Designing a minibinder against an Alicyclobacillus DUF6385 protein

The target was a DUF6385 domain-containing protein from Alicyclobacillus, possibly just one domain of it. The site was a surface of beta strands and neighbouring loops.

Target sequence: MTRPKIRARRSALIFLEQRYTVLATDEFVPLPLEDISHAVQYVYLIHNTGDADAQVFVQVGTDHESLADDLEGILTIRSNQTTVVTPLRFSKFVRLLYRCADPEKTTKLRIVFQAQILR

Starting binder, 73 residues: HEDRMSPEELRELIREVIEDRKANLGFGESDEQSEEYFNQVRSALAYYLRKNPGDSDLARTARDALDALLAAQ

Backbone model:
Amino acid sequence: MTRPKIRARRSALIFLEQRYTVLATDEFVPLPLEDISHAVQYVYLIHNTGDADAQVFVQVGTDHESLADDLEGILTIRSNQTTVVTPLRFSKFVRLLYRCADPEKTTKLRIVFQAQILR
Amino acid sequence: HEDRMSPEELRELIREVIEDRKANLGFGESDEQSEEYFNQVRSALAYYLRKNPGDSDLARTARDALDALLAAQ
């Protein structure tokens, strides 16, 4: 009698979060890539806590050399505004890029990446 | 009017970066994510020093921030 090989582990949803507080200046700066290859859903929550407008956009792709700008374009986040970015497109990686809209000013952003990952 | 970062604003930004890294400890951290916290402290300090040349007290603040980031692994 042969025993079948039985999987002991089942898939589970786990929560993942990464927080970033950044100073936005006059040039777009990328945040680190976030791995969304197994994400059921994910968001960026962006709070502009400074005194000037911020601009952000998203890139998606397969690696650092194969990233494309998302077609949603550049979003403006006014002082003291919180916005949510929820791209629905499938990809392996995502990252947010940010700057201050006014090249003579800076602003501060609190950015939270949240995902539910299927393991 | 030029916007300037005050010393208090710089210290608060650095504190927030350290607290972000501490809050993330249970979720794991890629090499790129780990380097980002150091980049934010370095960038904030570089910006501040350009706007406030000669403020030497912040060299010690920057050293303390980098040590705190290393301890938060």

The binder's first helix lay along the target strand around Gln18 to Thr21, while its second helix stretched from target Pro32 to Leu23 and Thr106. All structures and outcomes here were predicted by computation, not measured. Each round mutated the parent sequence, meaning the best binder so far.

Round 1. Upon Gln33His, the complex was predicted to form less readily. In the second helix, binder Gln33 had rested against target Gln18 and Pro32 and hydrogen-bonded to Glu34. Histidine kept these contacts and added a hydrogen bond to target Tyr20, so the contacts did not explain the loss. The mutation was dropped.

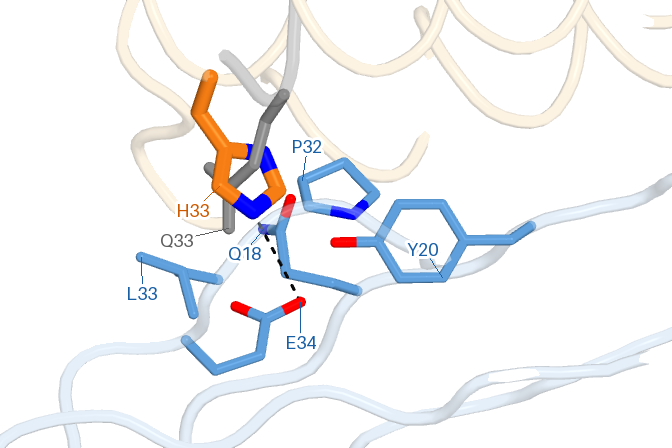
Gln33His, with the old side chain in gray, the new in orange, and target residues including Gln18, Tyr20, Pro32 and Glu34 in blue. In every panel, a dashed line is a polar contact in that particular model; only those that persist from model to model count as bonds in the text.

Round 2. Leu13Asn + Gly28Lys was expected to leave the binder far less able to bind, and was discarded. Binder Leu13, in the first helix, had leaned on target Thr21 and Lys108, while the backbone of loop residue Gly28 hydrogen-bonded to target Gln18. The variant could not be placed reliably. Losing either a hydrophobic contact or glycine's backbone freedom may have been responsible.

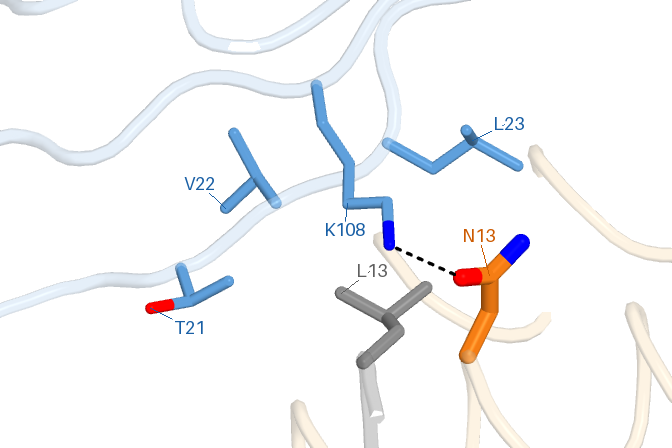
Leu13Asn beside target Thr21, Val22, Leu23 and Lys108.

Round 3. By the model's reckoning, Asn24Gln + Glu32Asn was a much weaker binder than the parent sequence, which stood. In the first helix, binder Asn24 had hydrogen-bonded to the backbone of target Arg19. In the second, Glu32 had bonded to target His64 and the Leu33 backbone. No dependable arrangement emerged, perhaps because lengthening one side chain and shortening the other misaligned these bonds.

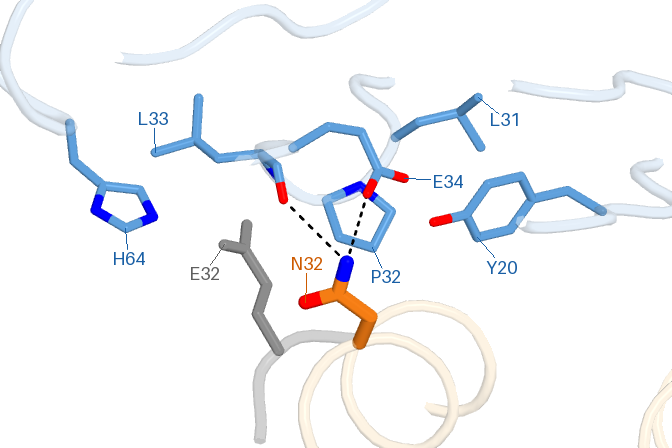
Glu32Asn near target Pro32, Leu33, Glu34 and His64.

Round 4. Glu12Lys yielded a binder predicted to grip the target far less firmly, and was rejected. Binder Glu12, in the first helix, had only grazed target Lys108, yet the variant's position became uncertain. Charges act beyond direct contact, so repulsion between the lysines was a plausible cause.

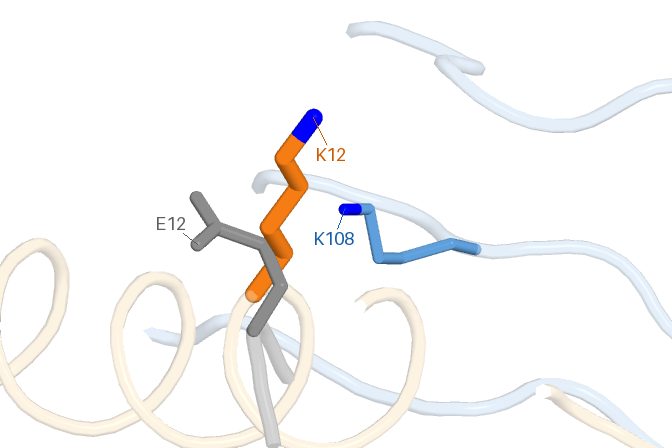
Glu12Lys, laid onto the earlier design's pose, with target Lys108.

Round 5. When Pro7Ile was introduced, the prediction was tighter binding, and this became the parent sequence. Neither residue, early in the binder's first helix, made lasting contact with the target, so the contacts offered no explanation. An indirect effect on the helix was possible.

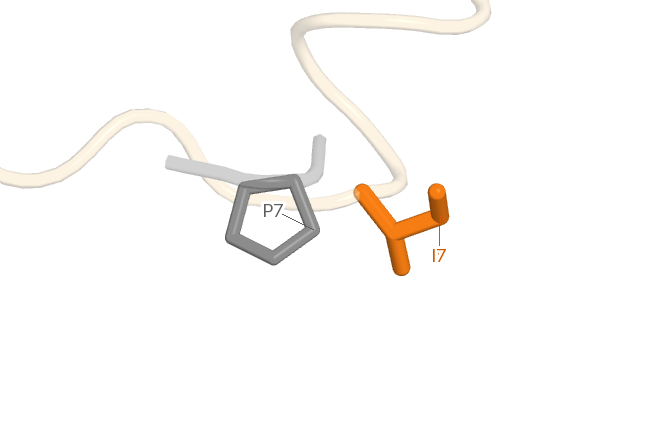
Pro7Ile, with no target residue near enough to be drawn.

Round 6. In the Glu32Arg + Tyr37Trp variant, the modelled interaction was greatly weakened, and neither mutation was kept. Binder Glu32 had bonded to target His64 and Leu33. Binder Tyr37, also in the second helix, had lain against target Tyr20 and hydrogen-bonded to Gln18 and the Arg19 backbone. With no trustworthy structure, the charge reversal and the larger ring both remained suspects.

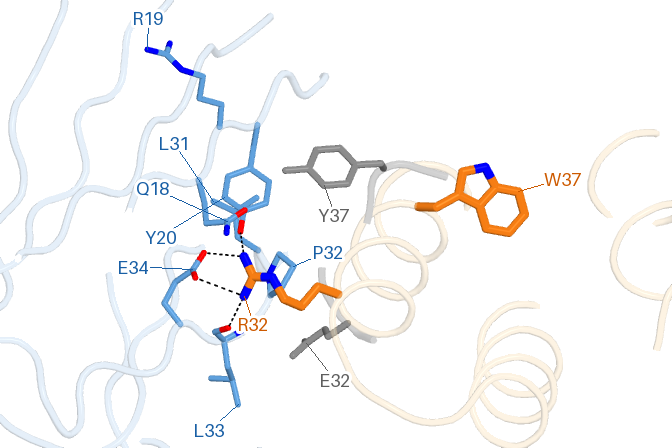
Glu32Arg + Tyr37Trp among target Gln18, Arg19, Tyr20, Pro32 and Leu33.

Round 7. Upon Asn24Gln + Gln40Thr, the complex was computed to form far less readily, so the parent sequence stayed. Binder Asn24 had bonded to the target Arg19 backbone, while Gln40, in the second helix, touched target Val22 and hydrogen-bonded to Tyr98. The variant found no convincing placement. Glutamine may have been too long for the first role, or threonine too short for the second.

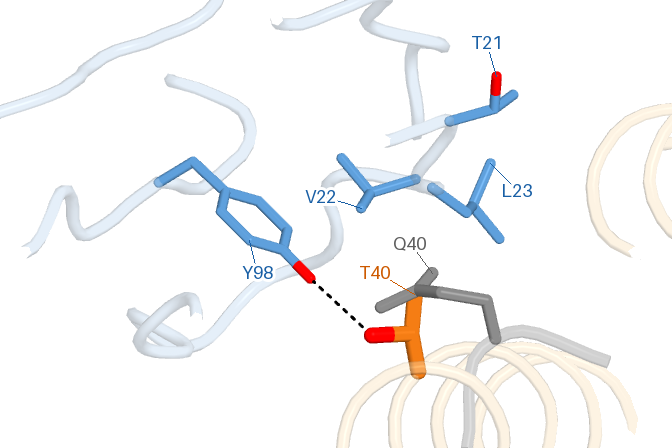
Gln40Thr with target Thr21, Val22, Leu23 and Tyr98.

Round 8. Phe27Asn + Glu29Gln was predicted to leave the binder better able to bind, and both mutations were carried forward. At the end of the first helix, binder Phe27 had sat against target Ile14, Leu16 and Ile117, whereas asparagine hydrogen-bonded to the target Glu17 backbone. In the binder's loop, Glu29 had lacked a steady partner, but glutamine bonded to target Tyr20. The binder also shifted, bringing its Asp3 against target Lys105. The new polar contacts may have outweighed the lost hydrophobic ones, though neither mutation was tested alone.

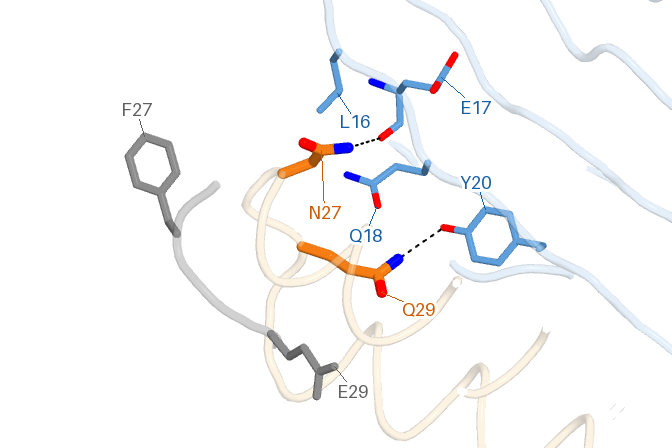
Phe27Asn + Glu29Gln, with the old binder laid onto the new pose, beside target Leu16, Glu17, Gln18 and Tyr20.

Round 9. By the model's reckoning, Asp3Glu was about as good a binder as the parent sequence, and it was not adopted. In the binder's opening loop, the longer glutamate still touched target Lys105 and added a salt bridge to it. Such bridges often contribute little where water competes for both charges, which may have applied here.

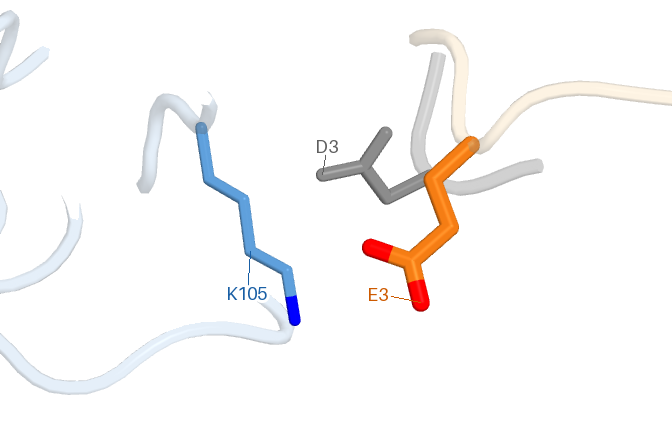
Asp3Glu next to target Lys105.

Round 10. Val17Ile yielded a binder expected to grip much less firmly, so valine stayed. Binder Val17, in the first helix, had nestled against target Thr21, which isoleucine scarcely reached despite being larger. Binder Tyr37 also lost its hydrogen bond to the target Thr21 backbone. The extra carbon may have disturbed how the helices sat on the strand.

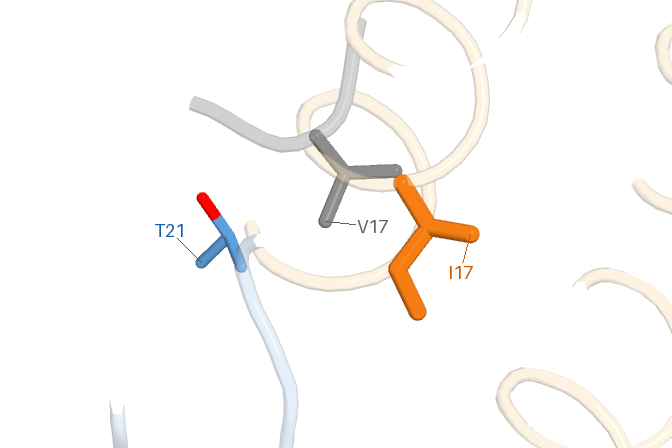
Val17Ile facing target Thr21.

Round 11. Introducing Asp20Tyr + Glu36Leu gave far looser predicted binding, and the pair was dropped. Binder Asp20, in the first helix, had hydrogen-bonded to both the backbone and side chain of target Thr21, while Glu36, in the second, touched target Pro32. No reliable complex emerged. Bulky tyrosine probably could not reproduce aspartate's bonds, although leucine may also have contributed.

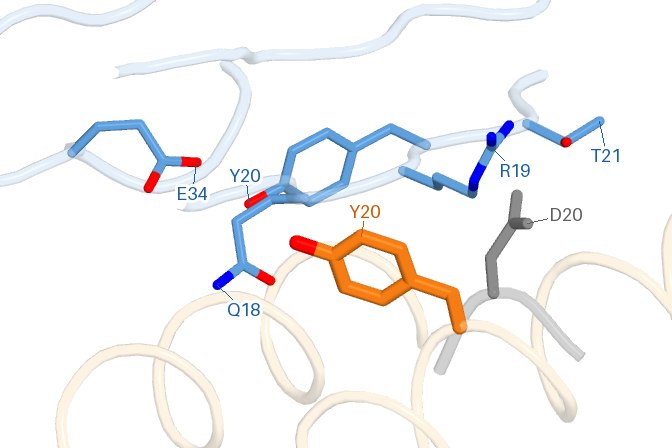
Asp20Tyr, laid onto the earlier design's pose, near target Arg19, Tyr20 and Thr21.

Round 12. In the Glu12Asp + Asn24Val variant, the computed interaction was severely weakened, leaving the parent sequence unchanged. Binder Glu12 had merely brushed target Lys108 and Arg110, whereas binder Asn24 had contacted target Gln18 and Arg19. The new arrangement was uncertain. Aspartate preserved the charge, but valine's side chain could not hydrogen-bond to the target backbone, making it the likelier cause.

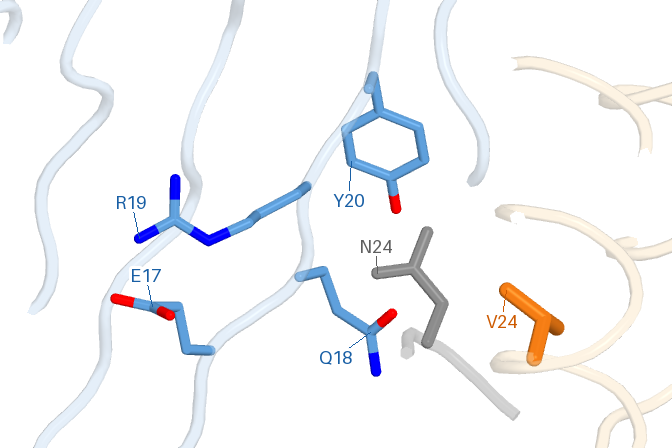
Asn24Val alongside target Glu17, Gln18, Arg19 and Tyr20.

Round 13. Upon Asn24Asp + Tyr47Trp, the modelled complex formed much less readily, and the pair was set aside. Binder Tyr47, in the second helix, had touched target Thr25 and hydrogen-bonded to Asp26 and the Pro103 backbone. The variant could not be positioned with confidence. Tryptophan lacked tyrosine's hydroxyl, and aspartate lacked the hydrogen-bond donor that asparagine could offer the target Arg19 backbone, so either might have mattered.

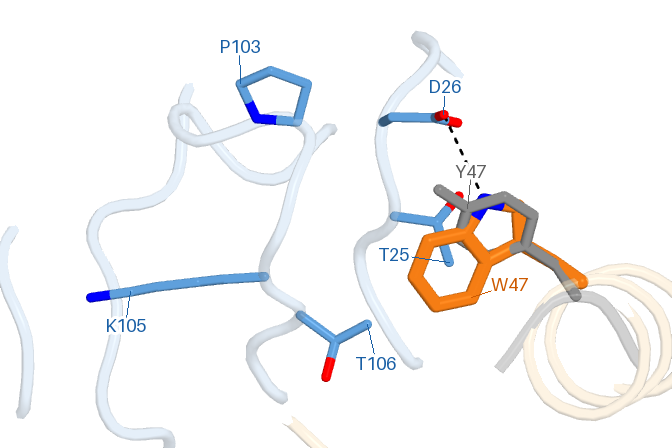
Tyr47Trp near target Thr25, Asp26, Pro103 and Thr106.

Round 14. Tyr37Trp was expected to leave the binder about as able to bind, and tyrosine was retained. Binder Tyr37 had covered target Tyr20, Thr21 and Val22 and bonded to the Thr21 backbone. Tryptophan lost that bond and lay on target Tyr20 and Pro32, while binder Val41 picked up target Val22, perhaps compensating. This cast suspicion on Glu32Arg in round 6, although the parent sequence had since changed.

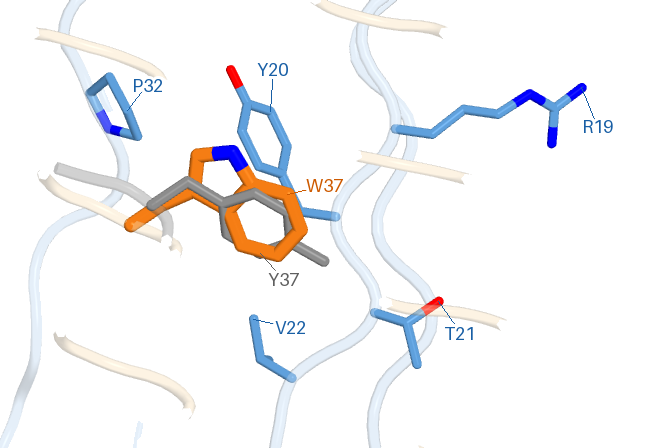
Tyr37Trp with target Tyr20, Thr21, Val22 and Pro32.

Round 15. By the model's reckoning, Gln29Pro + Tyr48Leu was a far weaker binder than the parent sequence, and was discarded. Proline lost the loop's hydrogen bond to target Tyr20 and only skimmed Gln18. At binder position 48, in the second helix, leucine met target Leu23 just as tyrosine had. The missing bond and a stiffened loop therefore seemed the more probable explanation.

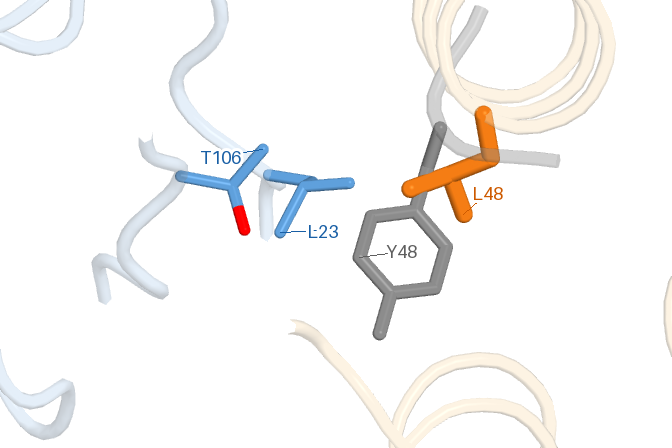
Tyr48Leu beside target Leu23 and Thr106.

Round 16. Tyr37Glu yielded a binder computed to grip far less firmly, and was rejected. Glutamate still touched target Tyr20 but gave up Thr21 and Val22, and binder Gln29 lost its bond to target Tyr20. Since tryptophan had been tolerated without tyrosine's hydrogen bond, this position appeared to need a large, uncharged ring more than a hydroxyl.

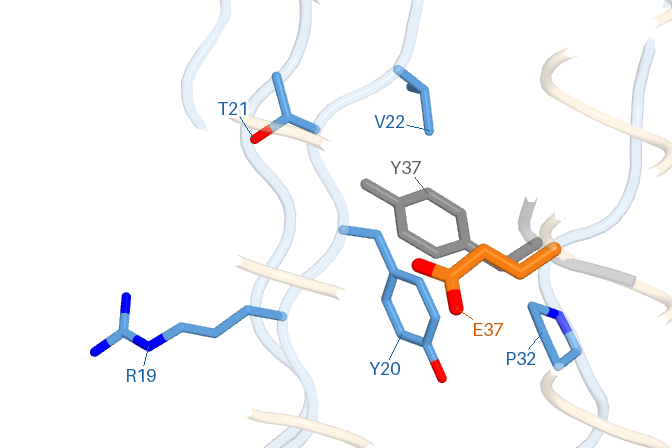
Tyr37Glu near target Tyr20, Thr21 and Val22.

Round 17. When Tyr47Trp + Tyr48Leu was introduced, predicted binding tightened, and both mutations were kept. Binder Trp47 preserved contact with target Thr25 and the hydrogen bond to Asp26, lost the bond to Pro103, and gained contact with Thr106. Binder Leu48 remained against target Leu23. Leucine may have made room for the larger ring, but neither mutation could be credited alone. The result also suggested that Asn24Asp and Gln29Pro had driven the losses in rounds 13 and 15.

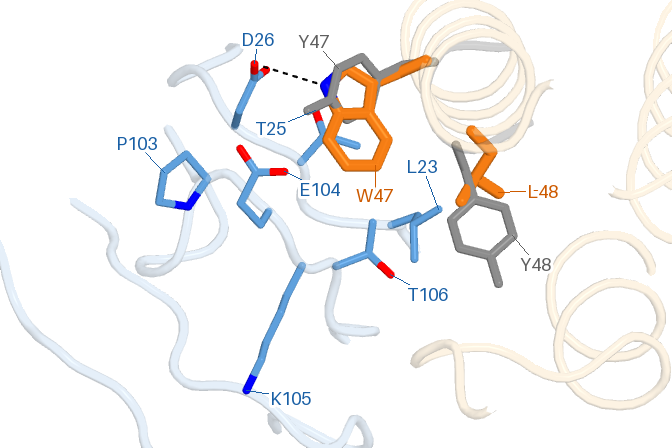
Tyr47Trp + Tyr48Leu among target Leu23, Thr25, Asp26, Pro103 and Thr106.

The best design overall carried Pro7Ile + Phe27Asn + Glu29Gln + Tyr47Trp + Tyr48Leu. It was predicted to bind far better than the start, with a confidently modelled interface.

Final sequence: HEDRMSIEELRELIREVIEDRKANLGNGQSDEQSEEYFNQVRSALAWLLRKNPGDSDLARTARDALDALLAAQ

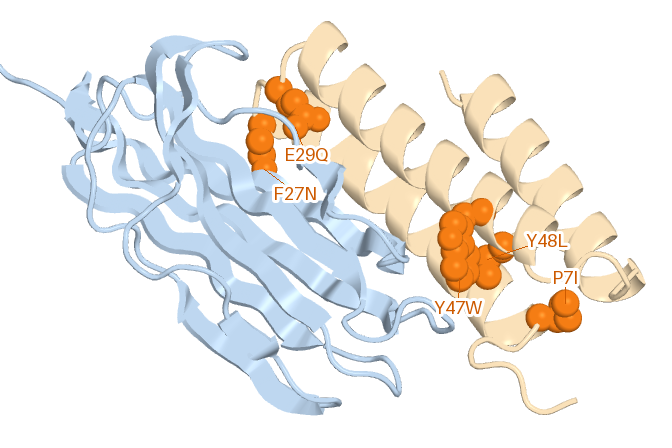
The whole final complex, with the target pale blue, the binder pale orange and side chains that differ from the start as orange spheres.

The predictions favored a binder that followed the target strand from Glu17 to Thr21 with hydrogen bonds, supplied by its own Asp20, Asn24, Asn27 and Gln29. Beside these, they favored a compact valine at binder position 17 and an aromatic ring at 37. Near target Lys108 and Arg110, the preferred surface was acidic, with binder Glu16 forming salt bridges and Glu12 close by. Further along the second helix, the favored pair was Trp47 against target Thr25, Asp26 and Thr106, and Leu48 against target Leu23. Isoleucine was preferred to proline at binder position 7, without steady target contact.

The clearest things to avoid in the binder were lysine at 12, isoleucine at 17 and glutamate at 37, with a smaller predicted cost for histidine at 33. Every replacement of Asp20 or Asn24, and proline at 29, also fared badly in the predictions, though always alongside a second mutation.